# Reading a minibinder's interface with a GAF domain protein

The target was a GAF domain-containing protein from Pseudomonadota.

Target sequence: MPNLDQIANSIDQLLKQQPNKVQLAEYRDVFGKIAAAVDQLIGHKLFTLTVIHPTEAEVVRLYSSKEGDYALEDRKPILDTPWTEQVIAKMQPFSASNIDELKPIFPDYQKISDMGLGAAINLPVCWQGKCIGTMNLLNKEGLYQQPELKQILNCAQLVAPVFAAYRQLNCAEQASGA

Starting binder: MTEEQRDELFGFLRPFYRAGVSPDVLLRYIRYYLGDDSEEEVREIIQRLRESDDEDYREMGRELLEEFEA

Predicted starting complex, target first:
């Protein structure tokens, strides 16, 4: 069983620092521990953590297990889709076990398929009653049929205070840009 | 804090409590959730946990009170 206590303590140590002084490597270390815990529980071939920018108009990828394929800090607009309605607006998990289920939802489905992937789980990361980001898993087609989400939802919840800190720090950018 | 936000906070804390996260870390999460709110609000949250119908919340609340008053 993954050690949630050690992960929570690592997050606590990170959050004691002023957000603008936290090194990128410290974020990656914490997120890497969460990626490893989720891998032990259910398995993944690609794992990403994506925060909603405080503008509520964009997402930012803060962690990727495959940085060559999915780069960090790539700001992307949030599109109004059935997926964003389900996962972000309604705070409901999404899962799919084959590429045909992903094609109408993921614009990058061909890239996913080219990587040998075809199953996905997306979990909302929720804070103060709303989705502030997602934890995303991809694996080989045929996996994630009726996935057991309870324990990995606990891992997703560990990310929430870190995402909240990121959003708080970047609120000043939004006020400045107005 | 709304009742819905309090329920969210309690549900957030429970899995970490069950995993053995120490009371001082759980208190820092509570303070972080509240922002720079007063220690009076933290005490109120602890009291709500102690008065809960849920046994885990009551046990967590007792441990948090001991840490809070230490």
């Amino acid at each position: 069983m993954p050690n949630l206590d050690q992960i929570a303590n690592s997050i606590d140590q990170l959050l004691k620092q002023q957000p603008n002084k936290v090194q990128l490597a410290e974020y990656r270390d914490v997120f890497g521990k969460i990626a490893a815990a989720v891998d032990q529980l259910i398995g993944h071939k690609l794992f990403t953590l994506t925060v909603i920018h405080p503008t509520e108009a964009e997402v930012v990828r803060l962690y990727s297990s495959k940085e060559g394929d999915y780069a960090l800090e790539d700001r992307k607009p949030i599109l109004d889709t059935p997926w964003t309605e389900q996962v972000i607006a309604k705070m409901q998990p999404f899962s799919a076990s084959n590429i045909d289920e992903l094609k109408p939802i993921f614009p990058d489905y061909q890239k996913i398929s080219d990587m040998g992937l075809g199953a996905a789980i997306n979990l909302p990361v929720c804070w103060q009653g709303k989705c502030i980001g997602t934890m995303n898993l991809l694996n080989k087609e045929g996996l994630y049929q009726q996935p057991e989400l309870k324990q990995i939802l606990n891992c997703a919840q560990l990310v929430a205070p870190v995402f909240a800190a990121y959003r708080q720090l970047n609120c000043a950018e939004q006020a400045s840009g107005a | 804090m709304t009742e819905e936000q309090r329920d969210e906070l309690f549900g957030f804390l429970r899995p970490f409590y069950r995993a053995g996260v120490s009371p001082d870390v759980l208190l820092r999460y509570i303070r972080y959730y509240l922002g720079d709110d007063s220690e009076e609000e933290v005490r109120e949250i602890i009291q709500r946990l102690r008065e809960s119908d849920d046994e885990d919340y009551r046990e967590m609340g007792r441990e948090l009170l001991e840490e809070f008053e230490a």

Every structure here was computed, and every effect on binding is a prediction from how the modeled interface was judged, with nothing measured.

## The binder's first helix and the target's 126–129 turn

I'll begin with F12→V/G20→P, which was predicted to weaken binding. In the starting design, the binder's F12, on its first helix, lay against the target's Q157 and P161, while G20, in the following loop, only grazed the target's D5. The variant could not be placed reliably on the target. Valine offers less surface than phenylalanine, and proline restricts a backbone that glycine leaves free, but I couldn't separate the two effects. The starting design stayed.

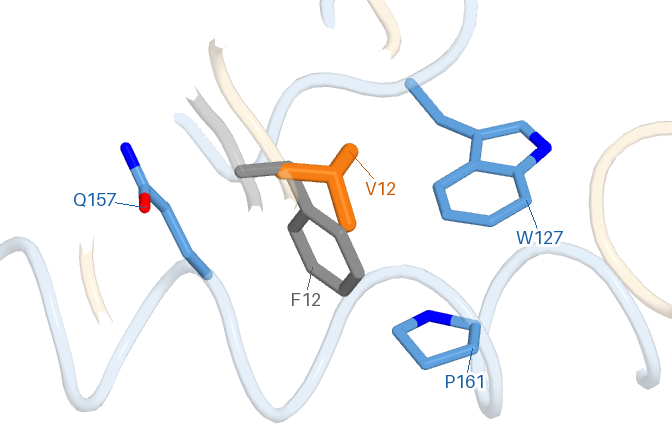
F12→V near the target's W127, Q157 and P161, overlaid on the earlier pose, with the old side chain gray, the new one orange and target residues blue. The close-ups each come from a single predicted structure, whose polar contacts are dashed; the description keeps to bonds found in a majority of the models.

When E8→D/Y29→E was modeled, the complex was destabilized. The binder's E8 had rested on the target's W127 and Q128 and hydrogen-bonded to the backbone of Q128 and G129. Its Y29, on the second helix, had touched the target's I11 and bonded to the backbone of A8. With no dependable pose, I can only infer that replacing a ring with a charge beside those nonpolar residues was costly. Neither mutation was kept.

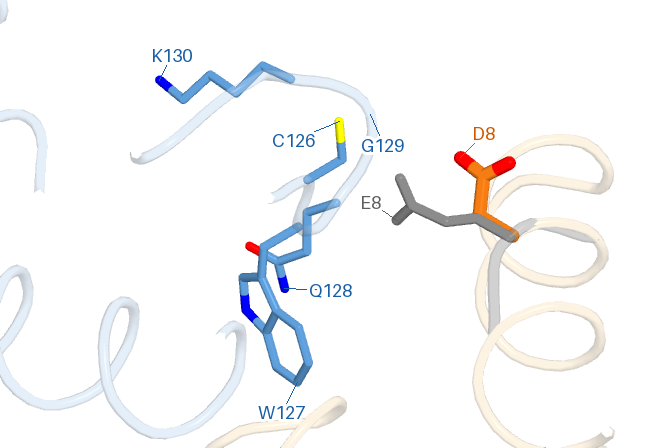
E8→D overlaid on the earlier pose, beside target residues C126 to K130.

Next came P23→L/E67→K, probably far tighter than the starting design. Neither position made steady contact with the target, before or after. The change appeared at the binder's Y32, which left the target's W127 and P161, settled against L15 and gained a hydrogen bond to D12. The binder's P15 also lost touch with the target's N154. Removing a proline from the start of the second helix, or reversing a charge on the fourth, may have adjusted the binder's fold, though the contacts don't establish a cause. This became the best design so far.

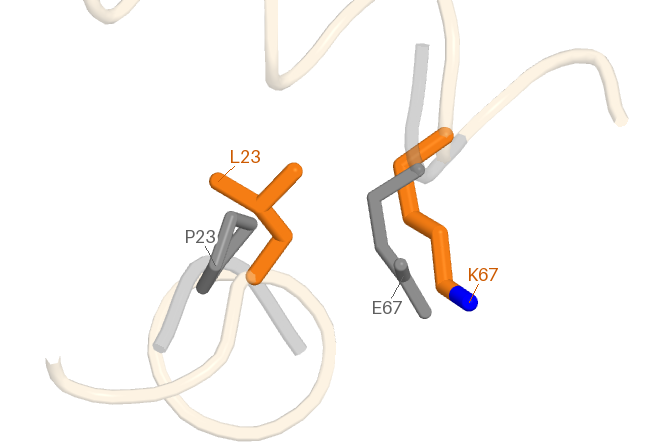
P23→L and E67→K, with no target residue near enough to be drawn.

## The central loop and the binder's Y33

My computed guess for A19→Y/Y33→V was much weaker binding. The binder's small A19 had sat against the target's L4. Its Y33 had leaned on the target's W127 and Q128, with hydrogen bonds to Q128 as well. No convincing pose remained. A tyrosine may have crowded L4, and a short, branched valine could hardly cover what Y33 had covered. The pair was dropped.

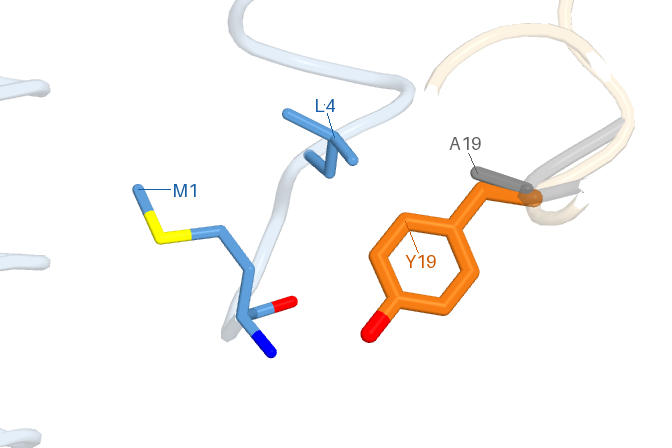
A19→Y overlaid on the earlier pose, near the target's M1 and L4.

Modeling E8→D/V21→E strongly destabilized the complex. The binder's E8 had been holding the backbone of the target's Q128 and G129, and V21, in the loop, had nestled against the target's D5 and A8. The variant found no settled position. Glutamate at 21 would bring a negative charge up to D5, a plausible source of repulsion, though the shorter side chain at 8 was also a suspect. Both were discarded.

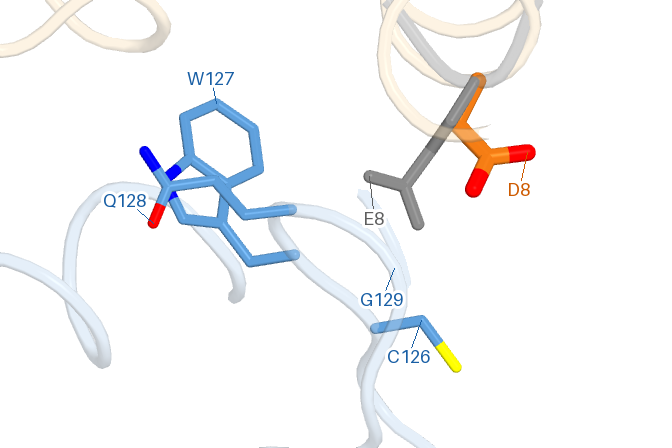
E8→D overlaid on the earlier pose, next to the target's C126, W127, Q128 and G129.

F16→L/Y33→I was probably far looser than the best design so far. The binder's F16 had covered a nonpolar patch made of the target's L4, A8 and L158, while Y33 held the target's W127 and Q128. Both replacements stayed hydrophobic, yet the binder's placement became uncertain. I suspect that broad, flat rings mattered at one or both sites. The design kept its rings.

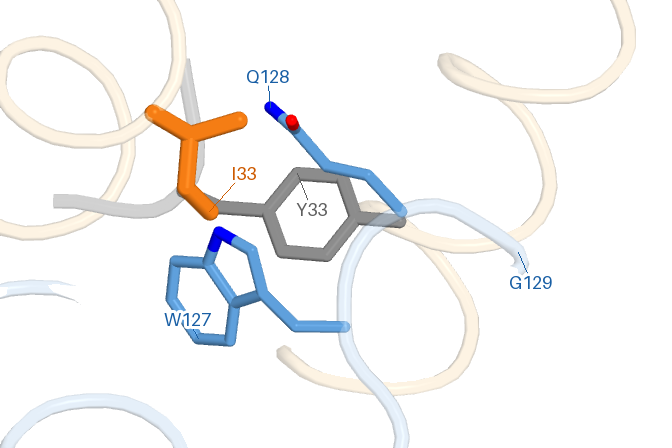
Y33→I beside the target's W127, Q128 and G129.

## Polar contacts with the target's Q128

I expected much weaker binding from the model of Q5→D/E8→Q. The binder's Q5 had lain along the target's Q128 and bonded to its backbone, whereas aspartate only brushed Q128 and G129. Glutamine at 8 kept both backbone hydrogen bonds but no longer rested on the target's W127. Elsewhere, the binder's P15 regained the target's N154, and its Y29 lost I11. Aspartate is shorter and its side chain cannot normally donate a hydrogen bond, which may have contributed. The variant was set aside.

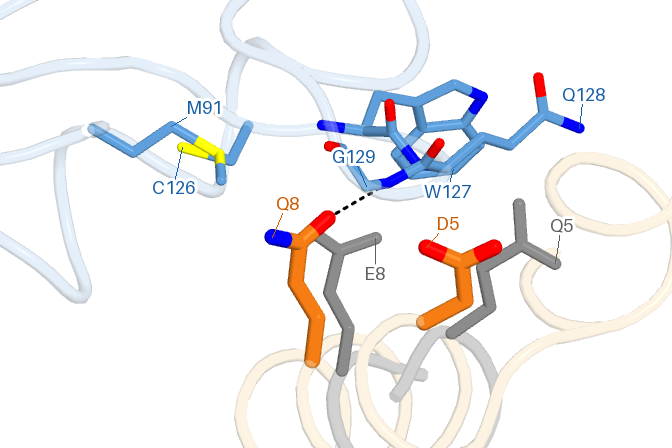
Q5→D and E8→Q near the target's M91 and residues C126 to G129.

With E8→D/L34→I, the modeled complex was essentially unaffected. Aspartate at binder position 8 lost the backbone bonds and hardly reached the target's Q128 and G129. Position 34 skimmed Q128 with either side chain. The binder's Q5 let go of Q128 too, while its P15 picked up the target's N154 and its F16 traded A8 for Q157, perhaps in compensation.

So those hydrogen bonds appeared dispensable here, which made V21→E the likelier cause of the earlier loss with E8→D/V21→E. The best design so far was unchanged.

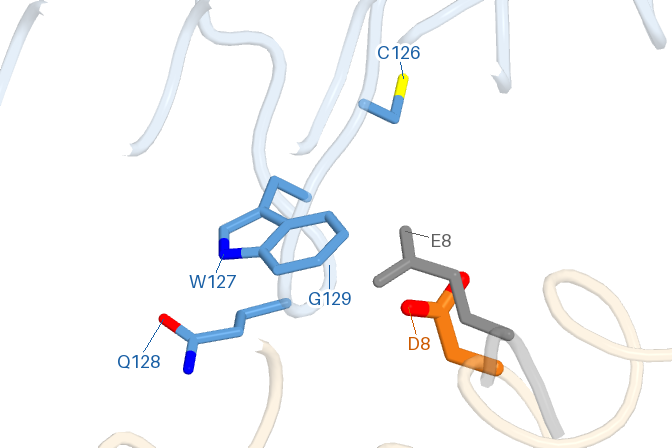
E8→D facing target residues C126 to G129.

## Along the target's first helix

R28→K/Y33→R came out as probably much looser. The binder's R28 had formed a salt bridge with the target's D12, while also lying close to the positive K16. Lysine preserved that charge in a different shape. Arginine at 33 replaced the ring against the target's W127 and Q128 with a flexible, charged chain. There was no trustworthy pose to inspect, but this was another loss involving Y33, and I'd lean toward that explanation. Neither mutation went forward.

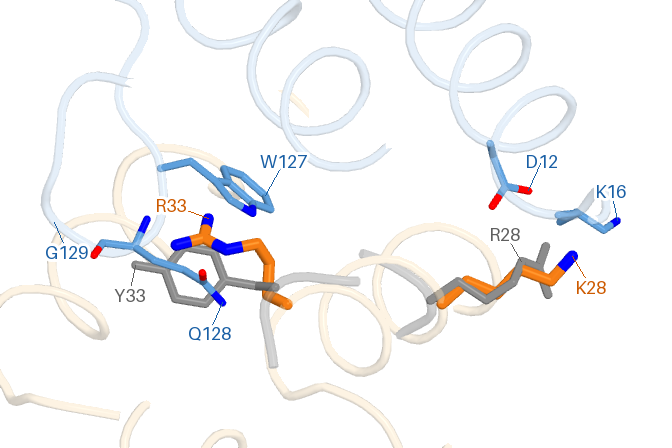
R28→K and Y33→R overlaid on the earlier pose, with the target's D12, K16, W127, Q128 and G129.

The prediction for A19→H/G20→M was a large drop in binding. The binder's A19 had touched the target's L4, and G20 had no consistent partner. The variant had no well-defined position on the target. As with tyrosine, a ring at 19 may have been too bulky, or the loop may have needed glycine's flexibility. Both original residues stayed.

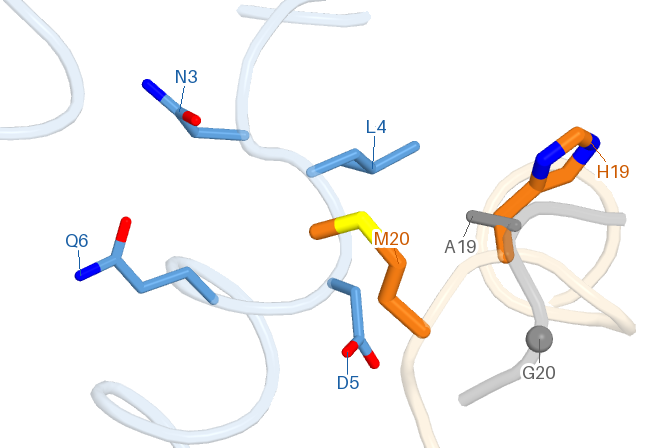
A19→H and G20→M overlaid on the earlier pose, beside target residues N3 to Q6.

When V21→W/Y33→F was modeled, the complex was greatly destabilized. Tryptophan was a much larger occupant for the spot where the binder's V21 met the target's D5 and A8. Phenylalanine kept the ring that faced the target's W127 and Q128 but removed its hydroxyl. With the pose unresolved, crowding in the loop and a lost polar contact were both possible. This pair was dropped too.

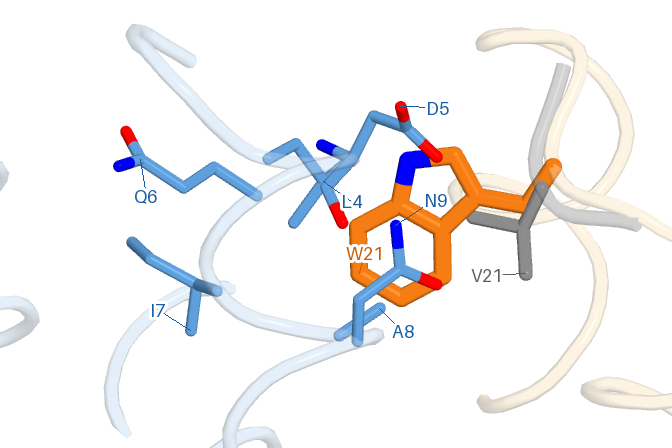
V21→W overlaid on the earlier pose, against target residues L4 to N9.

A19→S/R28→M was probably tighter than the best design so far. Serine at 19 lightly touched the target's L4 and N154. Methionine at 28 gave up the salt bridge and lay against the target's A8 and D12, and the positive charge beside the target's K16 was gone.

The whole binder shifted. Its F12 gained a backbone hydrogen bond to the target's Q157, P15 reached L153, and E8 moved from W127 toward G129, while Q5 released Q128. My inference is that the salt bridge had been partly offset by repulsion, and that a neutral chain allowed a better fit, though serine may share the credit. Both mutations were carried forward.

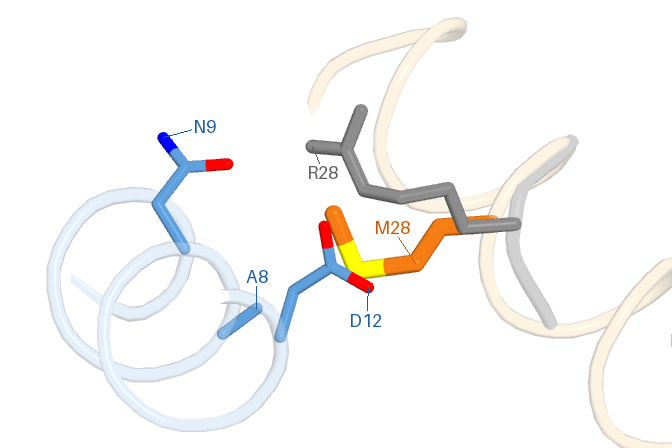
R28→M near the target's A8, N9 and D12, with the previous binder overlaid on the new pose.

## Around the target's N154 and Q157

My reading of the F16→Y/S22→T prediction was much weaker binding. In the shifted pose, the binder's F16 sat against the target's N154, Q157 and L158, and S22 hydrogen-bonded to the target's D5 through both backbone and side chain. Adding just a hydroxyl and a methyl left no credible pose. I suspect at least one site had little spare room. Neither change was retained.

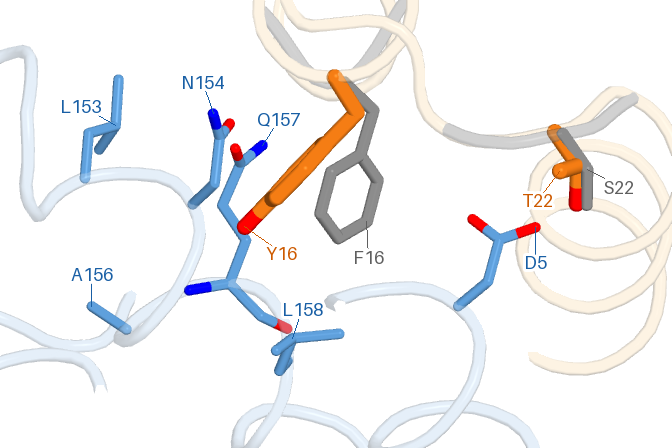
F16→Y and S22→T overlaid on the earlier pose, with the target's D5, N154, Q157 and L158 among the residues drawn.

Modeling F12→L/M28→L also destabilized the complex considerably. Leucine at binder position 12 kept the target's W127 but lost Q157, including the backbone bond. Leucine at 28 kept the target's D12 but lost A8. The binder moved, separating its E8 from the target's G129 and its P15 from L153. Leucine's branched shape may have fitted one or both sites poorly. The best design so far stood.

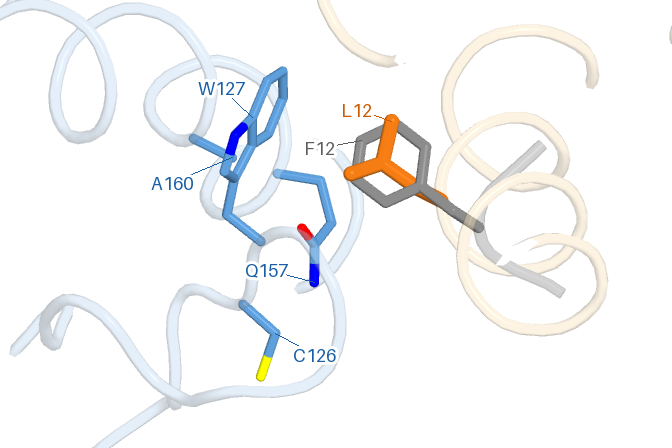
F12→L among the target's C126, W127, Q157 and A160.

F12→V/P15→N was probably tighter than the best design so far. Valine at 12 kept contact with the target's Q157, though without the hydrogen bond or W127. Asparagine at 15 exchanged proline's contact with the target's L153 for a backbone hydrogen bond to N154. The binder's Q5 returned to the target's Q128, its E8 traded packing on G129 for C126, and its Y29 left L158.

Removing proline frees a backbone NH and may have relaxed the first helix. F12→V had also been part of a losing variant, so its effect presumably depended on its companion or the surrounding design. Both mutations were kept.

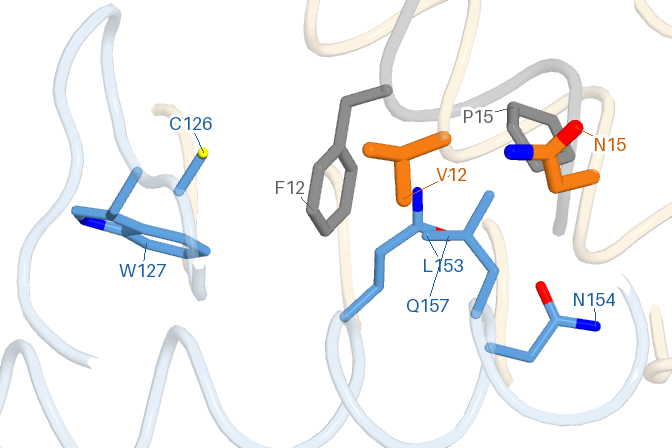
F12→V and P15→N near the target's C126, W127, L153, N154 and Q157.

For E8→Q/V21→L, my computed guess was that binding stayed about the same. Glutamine at binder position 8 kept the target's C126 and the backbone bonds to Q128 and G129, losing W127. Leucine at 21 touched the target's L4 just as valine had, and the binder's N15 lost its bond to N154. Backbone hydrogen bonds need no formal charge, which may explain why glutamine served. That would also point toward Q5→D in the earlier loss, although the surrounding design had changed. The variant was not adopted.

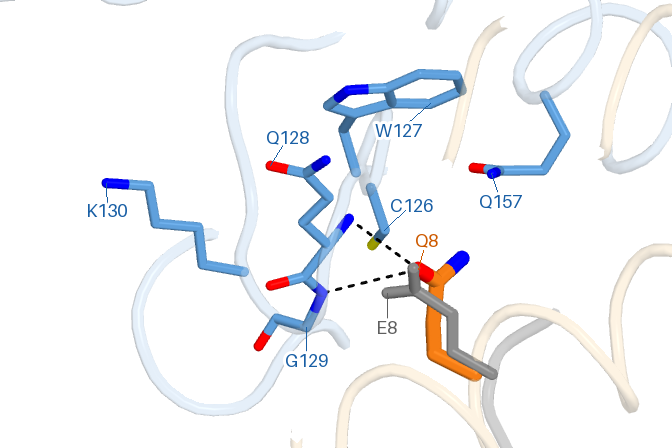
E8→Q beside target residues C126 to K130 and Q157.

## What the target wants

The best design overall carried F12→V/P15→N/A19→S/P23→L/R28→M/E67→K. It had a confidently modeled interface and was predicted to bind far better than the start.

Final binder: MTEEQRDELFGVLRNFYRSGVSLDVLLMYIRYYLGDDSEEEVREIIQRLRESDDEDYREMGRELLEKFEA

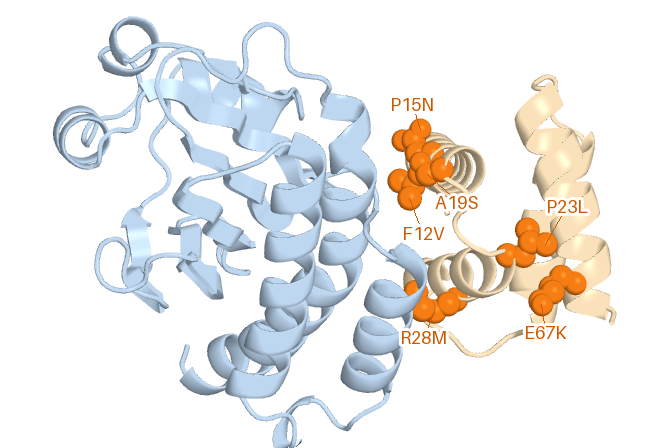
The final complex, with the target pale blue, the binder pale orange and side chains that differ from the start shown as orange spheres.

Mutations always came in pairs, so these preferences are inferences. The predictions favor aromatic residues at the center of the binder's face: F16 against the target's N154, Q157 and L158; Y29 against W127, Q157 and P161; Y32 against L15 and W127, bonding to D12; and Y33 against W127 and Q128. Every variant that replaced F16, Y29 or Y33 fared worse.

At the target's Q128 and G129, they favor glutamine at binder position 5 and accept glutamate, glutamine or even aspartate at 8. Near the target's Q157 and N154, they favor valine at 12 together with asparagine at 15, and a small residue at 19, where serine ultimately bonded to N154.

Along the target's first helix, they favor valine or leucine at binder position 21, serine at 22 to bond with D5, and neutral, flexible methionine at 28, with V25 resting on the target's D5 and A8. Away from the interface, they favor L23 and K67 as a pair. They argue against rings at binder positions 19 and 21, against replacing its G20, and against acidic side chains at 5, 21 and 29.